User: Which surface does this nanobody cover? Its target is a bacterial DNA polymerase beta domain protein region.

Target: MSVETRRLIAAITPILQRNRVVSAALFGSVARGEARPDSDLDLLVEFAPDVDLLDAAGLKLELEERLGRPVDLVSRRSLKPRLAPNILADCVPIL

Starting nanobody: QVQLQESGGGLVQAGGSLRLSCTASGRTFSIAIMGWFRQAPGKEREFVATVLVSDGRTDYADSVKGRFTISRDNAKNTVYLQMNSLKPEDTAVYYCAAFVSGEKGYTLFNVYWGQGTQVTVSS

Structure prediction before any mutation:
């Protein structure tokens, strides 16, 4: 895992925790080590049960402000079985 | 698939008020959140306010709490930003945003942006 990815994980972990994320992983090009610094950050997340869409939008906005790059959130609960293998194969755990 | 049109910007003296509006068109049934963002010259775009379409809950940036109020017309897919007690640091282009859920792909939201409306607050 690259120094840039370790620094990225360290920066976002407290943000995830403050926003009631119970588990998280990087996936996609950043997780594969194929991303440029401005590539979208893909996160697979599981929220606490009381988190709603406004809370999730707030997390997206806070992460984007901190990182200066787009962040795509994918809900673990909403991930369909046929899509899961490709996403899960890439995952780098954060929480 | 969603288009946003802002209006209501302009020049105002410090301490004054403006009301912005933003109307969504297109596939509006999937809009989950509408909101306002702003960008001052040389700075990154920053969050101002959001409203959840389903129940009207709101969130605000600390810098505008107590001065700005976001609201939505339930019938018209229109969101408003009432801006009171304006300060020179509120000068920016204000962008409307729509967070659309349930679209293709894996993400919780796709975000659509308006073209922006200039707000200038003179001292």
């Amino acid at each position: 895992m690259s120094v840039e990815t370790r620094r990225l994980i360290a920066a976002i972990t407290p943000i995830l925790q403050r926003n009631r994320v119970v588990s998280a992983a990087l996936f996609g090009s950043v997780a594969r080590g194929e991303a440029r610094p401005d590539s979208d950050l893909d996160l697979l997340v599981e929220f606490a049960p009381d988190v709603d869409l406004l809370d999730a939008a707030g997390l997206k906005l806070e992460l984007e402000e901190r990182l200066g790059r787009p962040v795509d959130l994918v809900s673990r609960r909403s991930l369909k079985p046929r899509l899961a293998p490709n996403i899960l194969a890439d995952c780098v755990p954060i929480l | 698939q969603v288009q946003l049109q802002e209006s209501g910007g302009g020049l105002v003296q410090a301490g004054g008020s403006l009301r912005l509006s933003c109307t969504a068109s297109g596939r509006t049934f999937s809009i989950a959140i509408m909101g306002w963002f702003r960008q001052a010259p040389g700075k990154e775009r920053e969050f101002v306010a959001t409203v959840l379409v389903s129940d009207g809950r709101t969130d605000y940036a600390d810098s505008v709490k107590g001065r700005f109020t976001i609201s939505r017309d339930n019938a018209k897919n229109t969101v408003y930003l009432q801006m009171n007690s304006l300060k020179p640091e509120d000068t920016a282009v204000y962008y409307c945003a729509a967070f659309v859920s349930g679209e293709k792909g894996y993400t919780l939201f796709n975000v659509y942006w308006g073209q922006g409306t200039q707000v200038t607050v003179s001292s």

Expert: It covers a largely hydrophobic helical face, made of target L53, L54, A56, A57 and L61, with acidic D52 at its edge. CDR3 also reaches the target's D72–V74 strand and nearby L83 and I87. Numbering is sequential along each chain, with no antibody scheme. All structures and binding effects here are predicted rather than measured.

User: Binder Y106 in CDR3 rests against target V74, L83 and I87. Give me a call on Y106F: keep, cut, or indifferent?

Expert: Cut; predicted binding worsens. The variant has no reliable placement on the target. Only the hydroxyl is removed, but the original contacts do not explain why that matters.

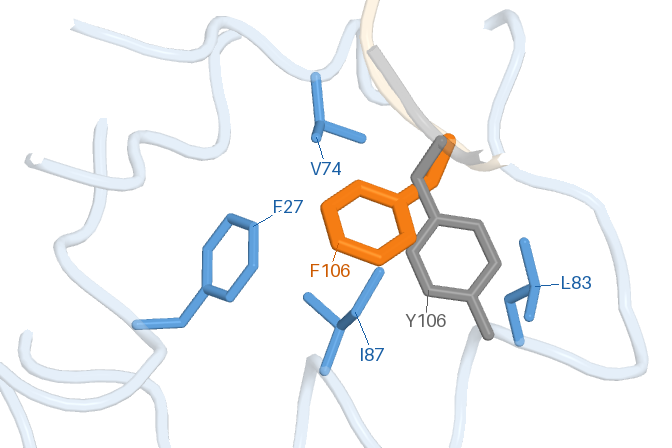
Y106F beside target F27, V74, L83 and I87, with the old side chain gray, the new one orange and target residues blue. Dashes in these pictures mark polar contacts in a single prediction; the discussion ignores those that don't recur across predictions.

User: Binder F99, also in CDR3, lies against target A57 and L61. F99L: keep or toss, binding-wise?

Expert: Toss; modelled binding worsens. The new contacts are uncertain, but leucine may be too small to cover the helix surface that the ring spans.

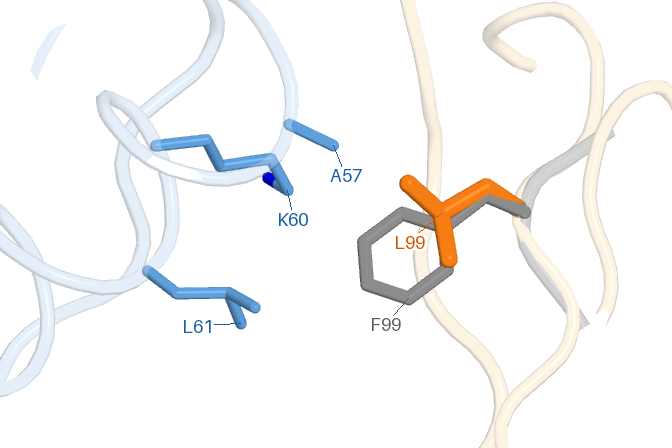
F99L beside target A57, K60 and L61.

User: In CDR3, L108 touches target L73 and S75 and hydrogen-bonds to L73, backbone to backbone. Binder F109 sits on target L53, A56 and A57. Does L108P with F109Y reduce binding?

Expert: Yes, predicted binding falls sharply, and no dependable pose emerges. Proline lacks the backbone NH used in strand pairing, while tyrosine brings a hydroxyl to a nonpolar patch. Either could be responsible.

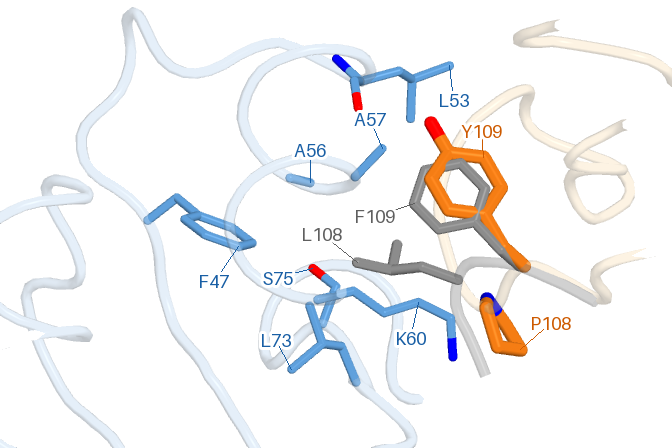
L108P and F109Y laid onto the earlier design's pose, near target L53, A56, A57, L73 and S75.

User: T58 in CDR2 only grazes target L54. So if I introduce T58Q, along with F99L over target A57 and L61, does binding go down?

Expert: Yes, it is predicted to drop, with the pose unresolved. F99L is already unfavorable alone, so T58Q offers no evident rescue, and its own effect is unknown.

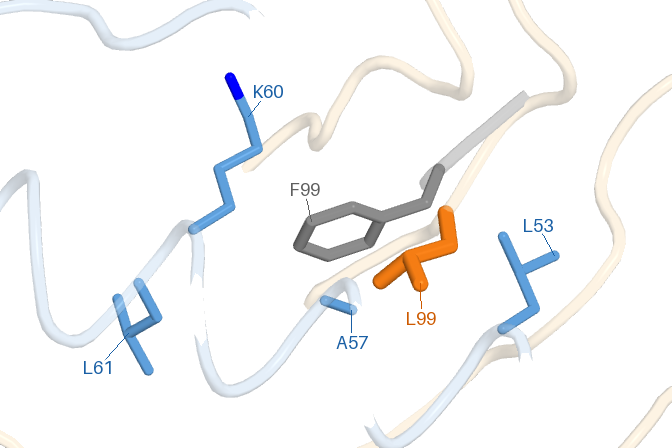
F99L, from the design also carrying T58Q, near target L53, A57, K60 and L61.

User: L52 and R57 in CDR2 both contact target L54, and R57 forms a salt bridge with target D52. Should L52W with R57Y be avoided?

Expert: Yes, computed binding drops steeply. The bound arrangement is uncertain, but tyrosine cannot supply arginine's positive charge, and tryptophan may crowd target L54. This design does not separate the two effects.

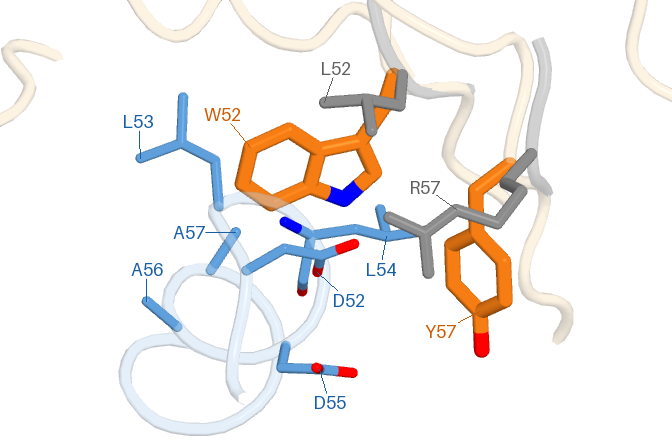
L52W and R57Y laid onto the earlier design's pose, near target D52, L53, L54 and D55.

User: I33 in CDR1 nestles against target L53 and L54. Your call on I33L: keep, cut, or indifferent?

Expert: Cut; binding is expected to worsen, and the binder cannot be placed reliably. Leucine is the same size as isoleucine but branches farther from the backbone, suggesting that shape matters here.

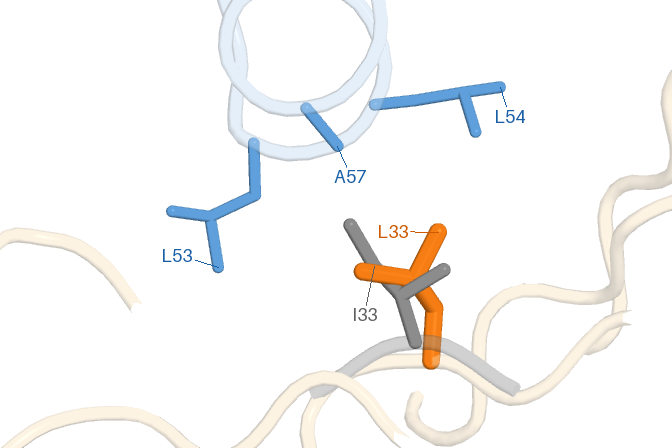
I33L beside target L53, L54 and A57.

User: V111 in CDR3 just brushes target K60. V111W: keep or toss?

Expert: Toss; predicted binding is far worse. There is no trustworthy pose to inspect, but a light contact need not mean spare room, and tryptophan may clash or distort CDR3.

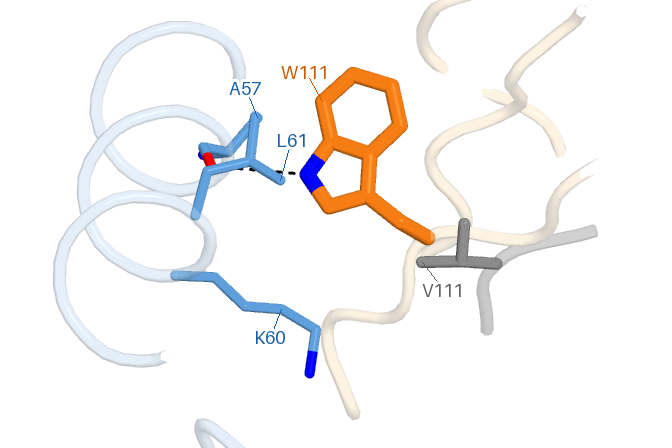
V111W beside target A57, K60 and L61.

User: T107 in CDR3 leans on target D72. Does T107R reduce binding to the target?

Expert: No, modelled binding holds. Arginine keeps that contact and adds a salt bridge to D72, perhaps offset by the cost of desolvating and ordering a flexible charged side chain. The starting design remains the running best.

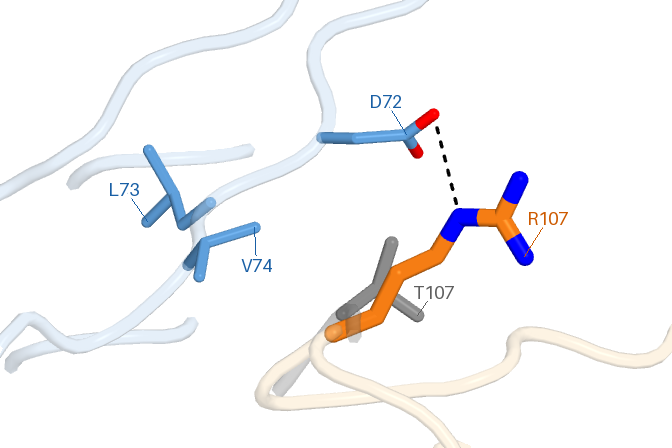
T107R beside target D72, L73 and V74.

User: Neither D59 in CDR2 nor S101 in CDR3 contacts the target consistently. If I introduce D59V and S101Q, does binding go down?

Expert: No, it is predicted to go up, making this the running best. Binder V59 grazes target L54, and Q101 settles against target L53. Elsewhere, binder T107 gains a hydrogen bond to the target's L73 backbone, and F109 reaches target K60. Fuller coverage of the helix's leucines may help, though neither mutation can be credited alone.

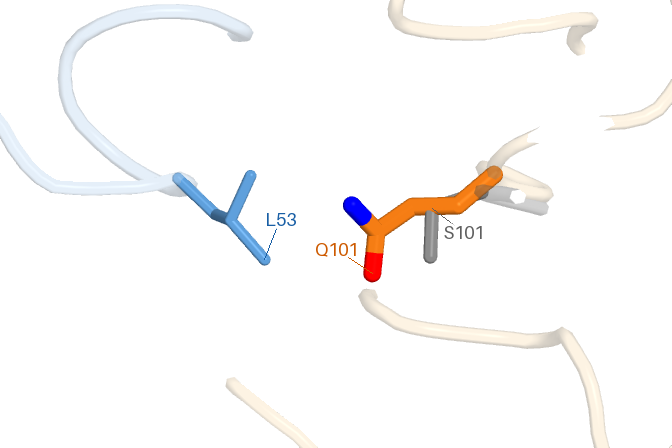
S101Q, from the design also carrying D59V, beside target L53.

User: Binder Y106 now contacts target F27, V74, L83 and I87, while binder F109 covers target L53, A56, A57 and K60. Should Y106F with F109W be avoided?

Expert: Yes, expected binding drops greatly, leaving no credible pose. Y106F is unfavorable in the starting design, and tryptophan may be too bulky against the helix, but their shares here are unknown.

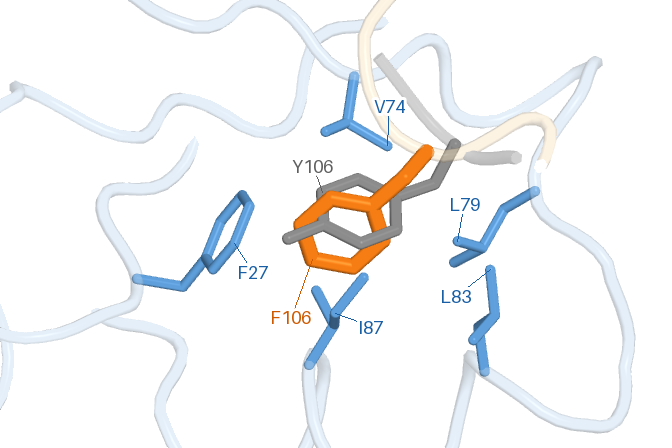
Y106F, from the design also carrying F109W, near target F27, V74, L79, L83 and I87.

User: T50 in CDR2 makes only faint contact with target L54. Give me a call on T50L: keep, cut, or indifferent?

Expert: Keep; predicted binding improves greatly, and T50L joins D59V and S101Q in the running best. Leucine presses against target L54, probably burying it better than the shorter, polar threonine.

Binder R57 also gains a salt bridge to target D55, and binder E44 no longer sits near the like-charged target E65. The gain comes despite binder D55 approaching the similarly acidic target D52, and binder F109 and V111 losing their packing against target K60.

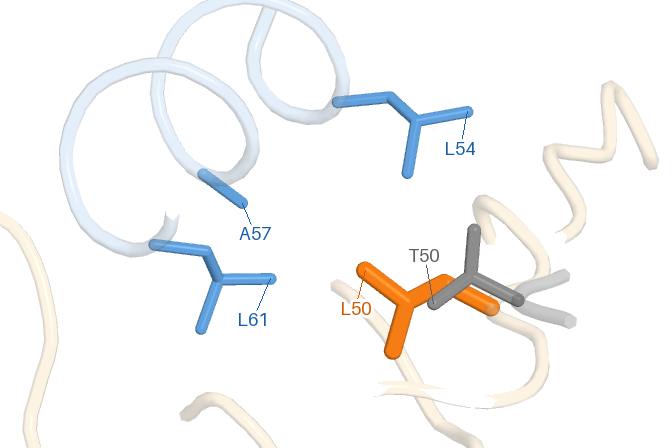
T50L beside target L54, A57 and L61.

User: Binder Y106 still lies among target F27, V74, L83 and I87. Y106V: keep or toss, binding-wise?

Expert: Either; computed binding is about the same, so the running best retains tyrosine. Valine only skims target L73, V74 and L83, suggesting that the ring's packing is dispensable in this design. The contacts do not explain why valine is tolerated when phenylalanine is not, although those mutations are made in different backgrounds.

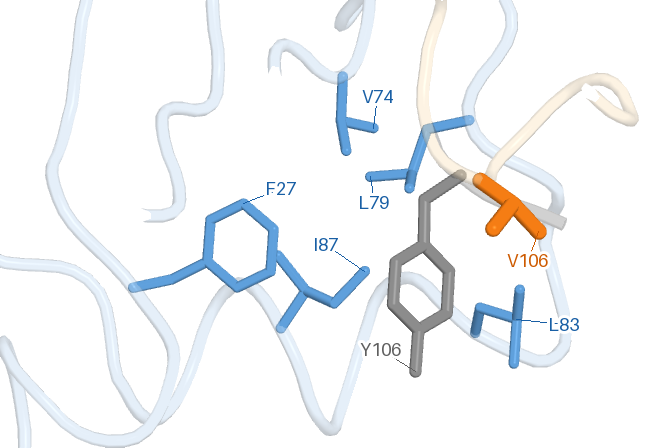
Y106V beside target F27, V74, L79, L83 and I87.

User: Binder F109 rests on target L53, A56 and A57. Does F109M reduce binding?

Expert: Yes, predicted binding falls a long way. Methionine keeps target A56 and A57 but loses L53. A new backbone hydrogen bond to target K60 does not compensate, nor do renewed packing of binder V111 on K60 and the separation of binder D55 from target D52. A broad, rigid phenyl ring probably fits this patch better than a flexible chain.

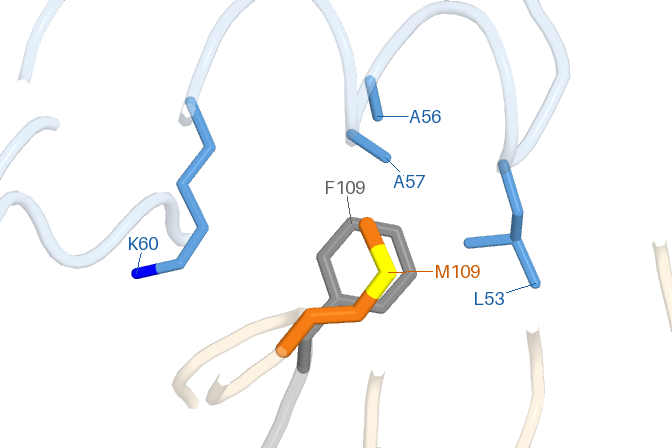
F109M beside target L53, A56, A57 and K60.

User: Binder I33 still touches target L53 and L54. So if I introduce I33F, does binding go down?

Expert: Yes, modelled binding drops sharply. No reliable pose shows the new contacts, but the ring may be too large for the space beside those leucines.

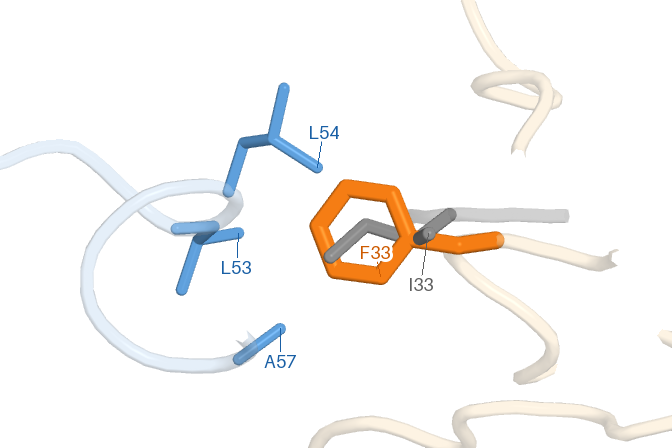
I33F beside target L53, L54 and A57.

User: Binder V59 now sits against target L54. Should V59I be avoided?

Expert: Not necessarily; it is predicted to be neutral. Isoleucine contacts the same leucine, and its extra carbon seems to add little useful burial. Valine stays in the running best.

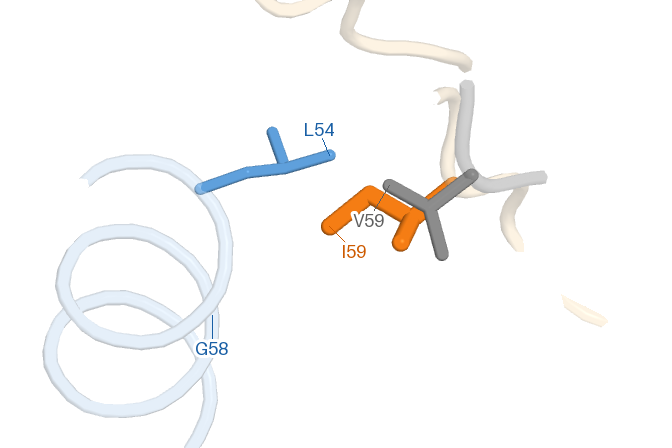
V59I beside target L54 and G58.

User: Binder L50 and R57 both touch target L54, and R57 pairs with target D52 and D55. Your call on L50F with R57S: keep, cut, or indifferent?

Expert: Cut; expected binding is much worse. Binder F50 reaches target L54, A57 and L61, binder L52 gains target L53, and binder D55 is no longer near target D52. Serine, however, loses the salt bridges and hardly reaches L54. That loss may outweigh the added packing, though crowding by phenylalanine could also contribute.

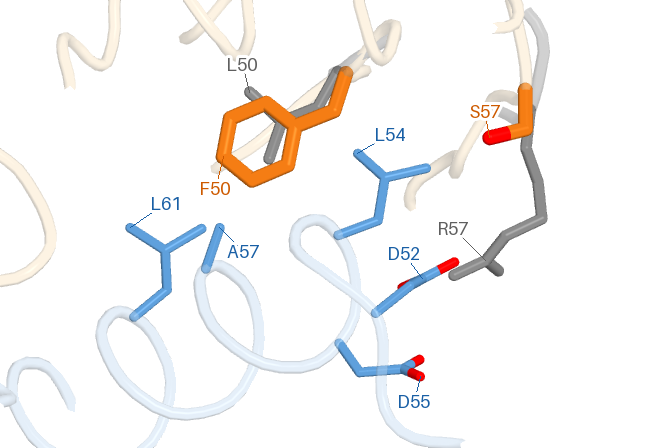
L50F and R57S near target D52, L54, D55, A57 and L61.

User: Binder T107 lightly touches target D72, L73 and V74, while binder I33 meets target L53 and L54. I33F with T107I: keep or toss?

Expert: Toss; computed binding worsens greatly. Binder F33 contacts target L53, L54 and A57, and I107 rests on target D72. I33F alone is similarly damaging, so it probably accounts for the loss. Touching more of the target need not mean fitting it better.

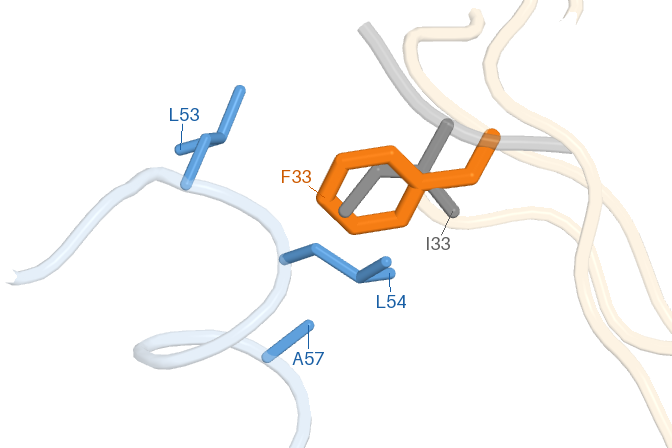
I33F, from the design also carrying T107I, near target L53, L54 and A57.

User: At that same contact with target L53 and L54, does I33V reduce binding?

Expert: No, it increases predicted binding and joins the running best. Valine keeps target L54 and gives up L53, which binder A32 and L52 now contact. A smaller side chain that retains isoleucine's beta branching may let its neighbors settle closer, which would also fit the losses with leucine and phenylalanine.

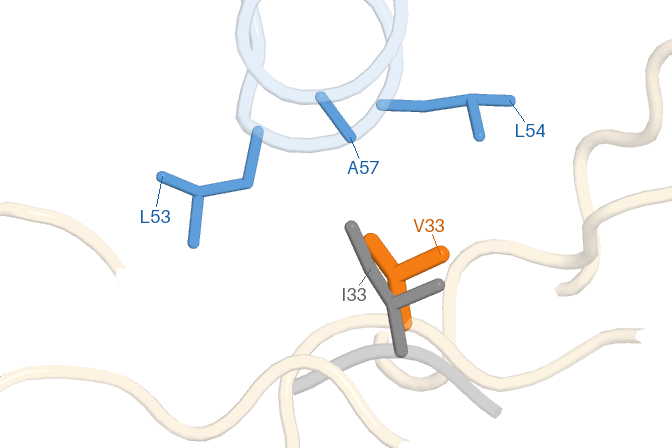
I33V beside target L53, L54 and A57.

User: In this design, binder T107 hydrogen-bonds to the backbone of target L73. If I introduce T107V, does binding go down?

Expert: No, it is predicted to hold steady, and threonine stays. Valine loses the hydrogen bond but lies against target D72. Together with the neutral T107R, this suggests that the hydroxyl is not essential.

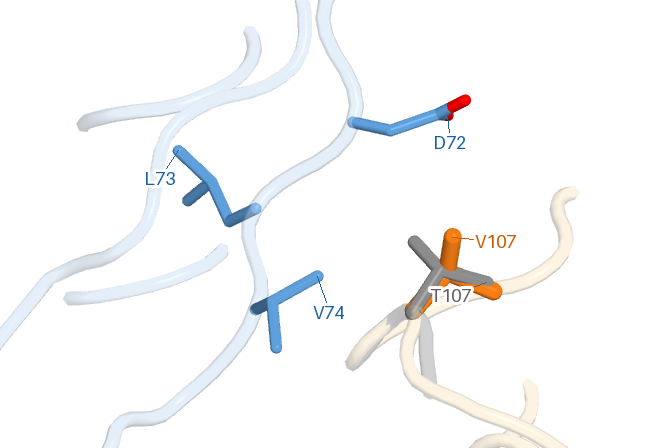
T107V beside target D72, L73 and V74.

User: Which design comes out best overall?

Expert: The one carrying I33V, T50L, D59V and S101Q. Its predicted binding is far better than the starting design's, and its interface is modelled with confidence.

Its sequence is: QVQLQESGGGLVQAGGSLRLSCTASGRTFSIAVMGWFRQAPGKEREFVALVLVSDGRTVYADSVKGRFTISRDNAKNTVYLQMNSLKPEDTAVYYCAAFVQGEKGYTLFNVYWGQGTQVTVSS

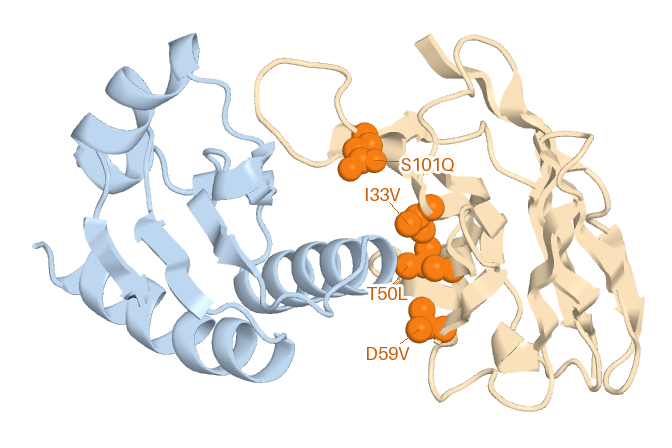
The whole final complex, with the target pale blue, the binder pale orange and the side chains of I33V, T50L, D59V and S101Q as orange spheres.

User: What does this target want from a binder?

Expert: The predictions favor a close, mostly hydrophobic fit around target L53 and L54. That means small, beta-branched valine at binder position 33, leucines at 50 and 52, and valine or isoleucine at 59, with binder A32 and Q101 against L53. They favor phenylalanine at binder 99 and 109 over the helix's alanines, while framework F37 and F47 cover target L61.

Binder R57 offers a positive charge to target D52 and D55, and binder L108 pairs with the target's L73 backbone. Both look worth preserving, although neither is mutated alone. Binder position 107 tolerates arginine or valine, and 106 tolerates valine in a design carrying T50L.

The predictions argue against leucine or phenylalanine at binder 33, leucine at 99, phenylalanine at 106, methionine at 109 and tryptophan at 111. They also disfavor aromatic residues at 50 or 52 combined with loss of R57, and proline at 108 combined with tyrosine at 109.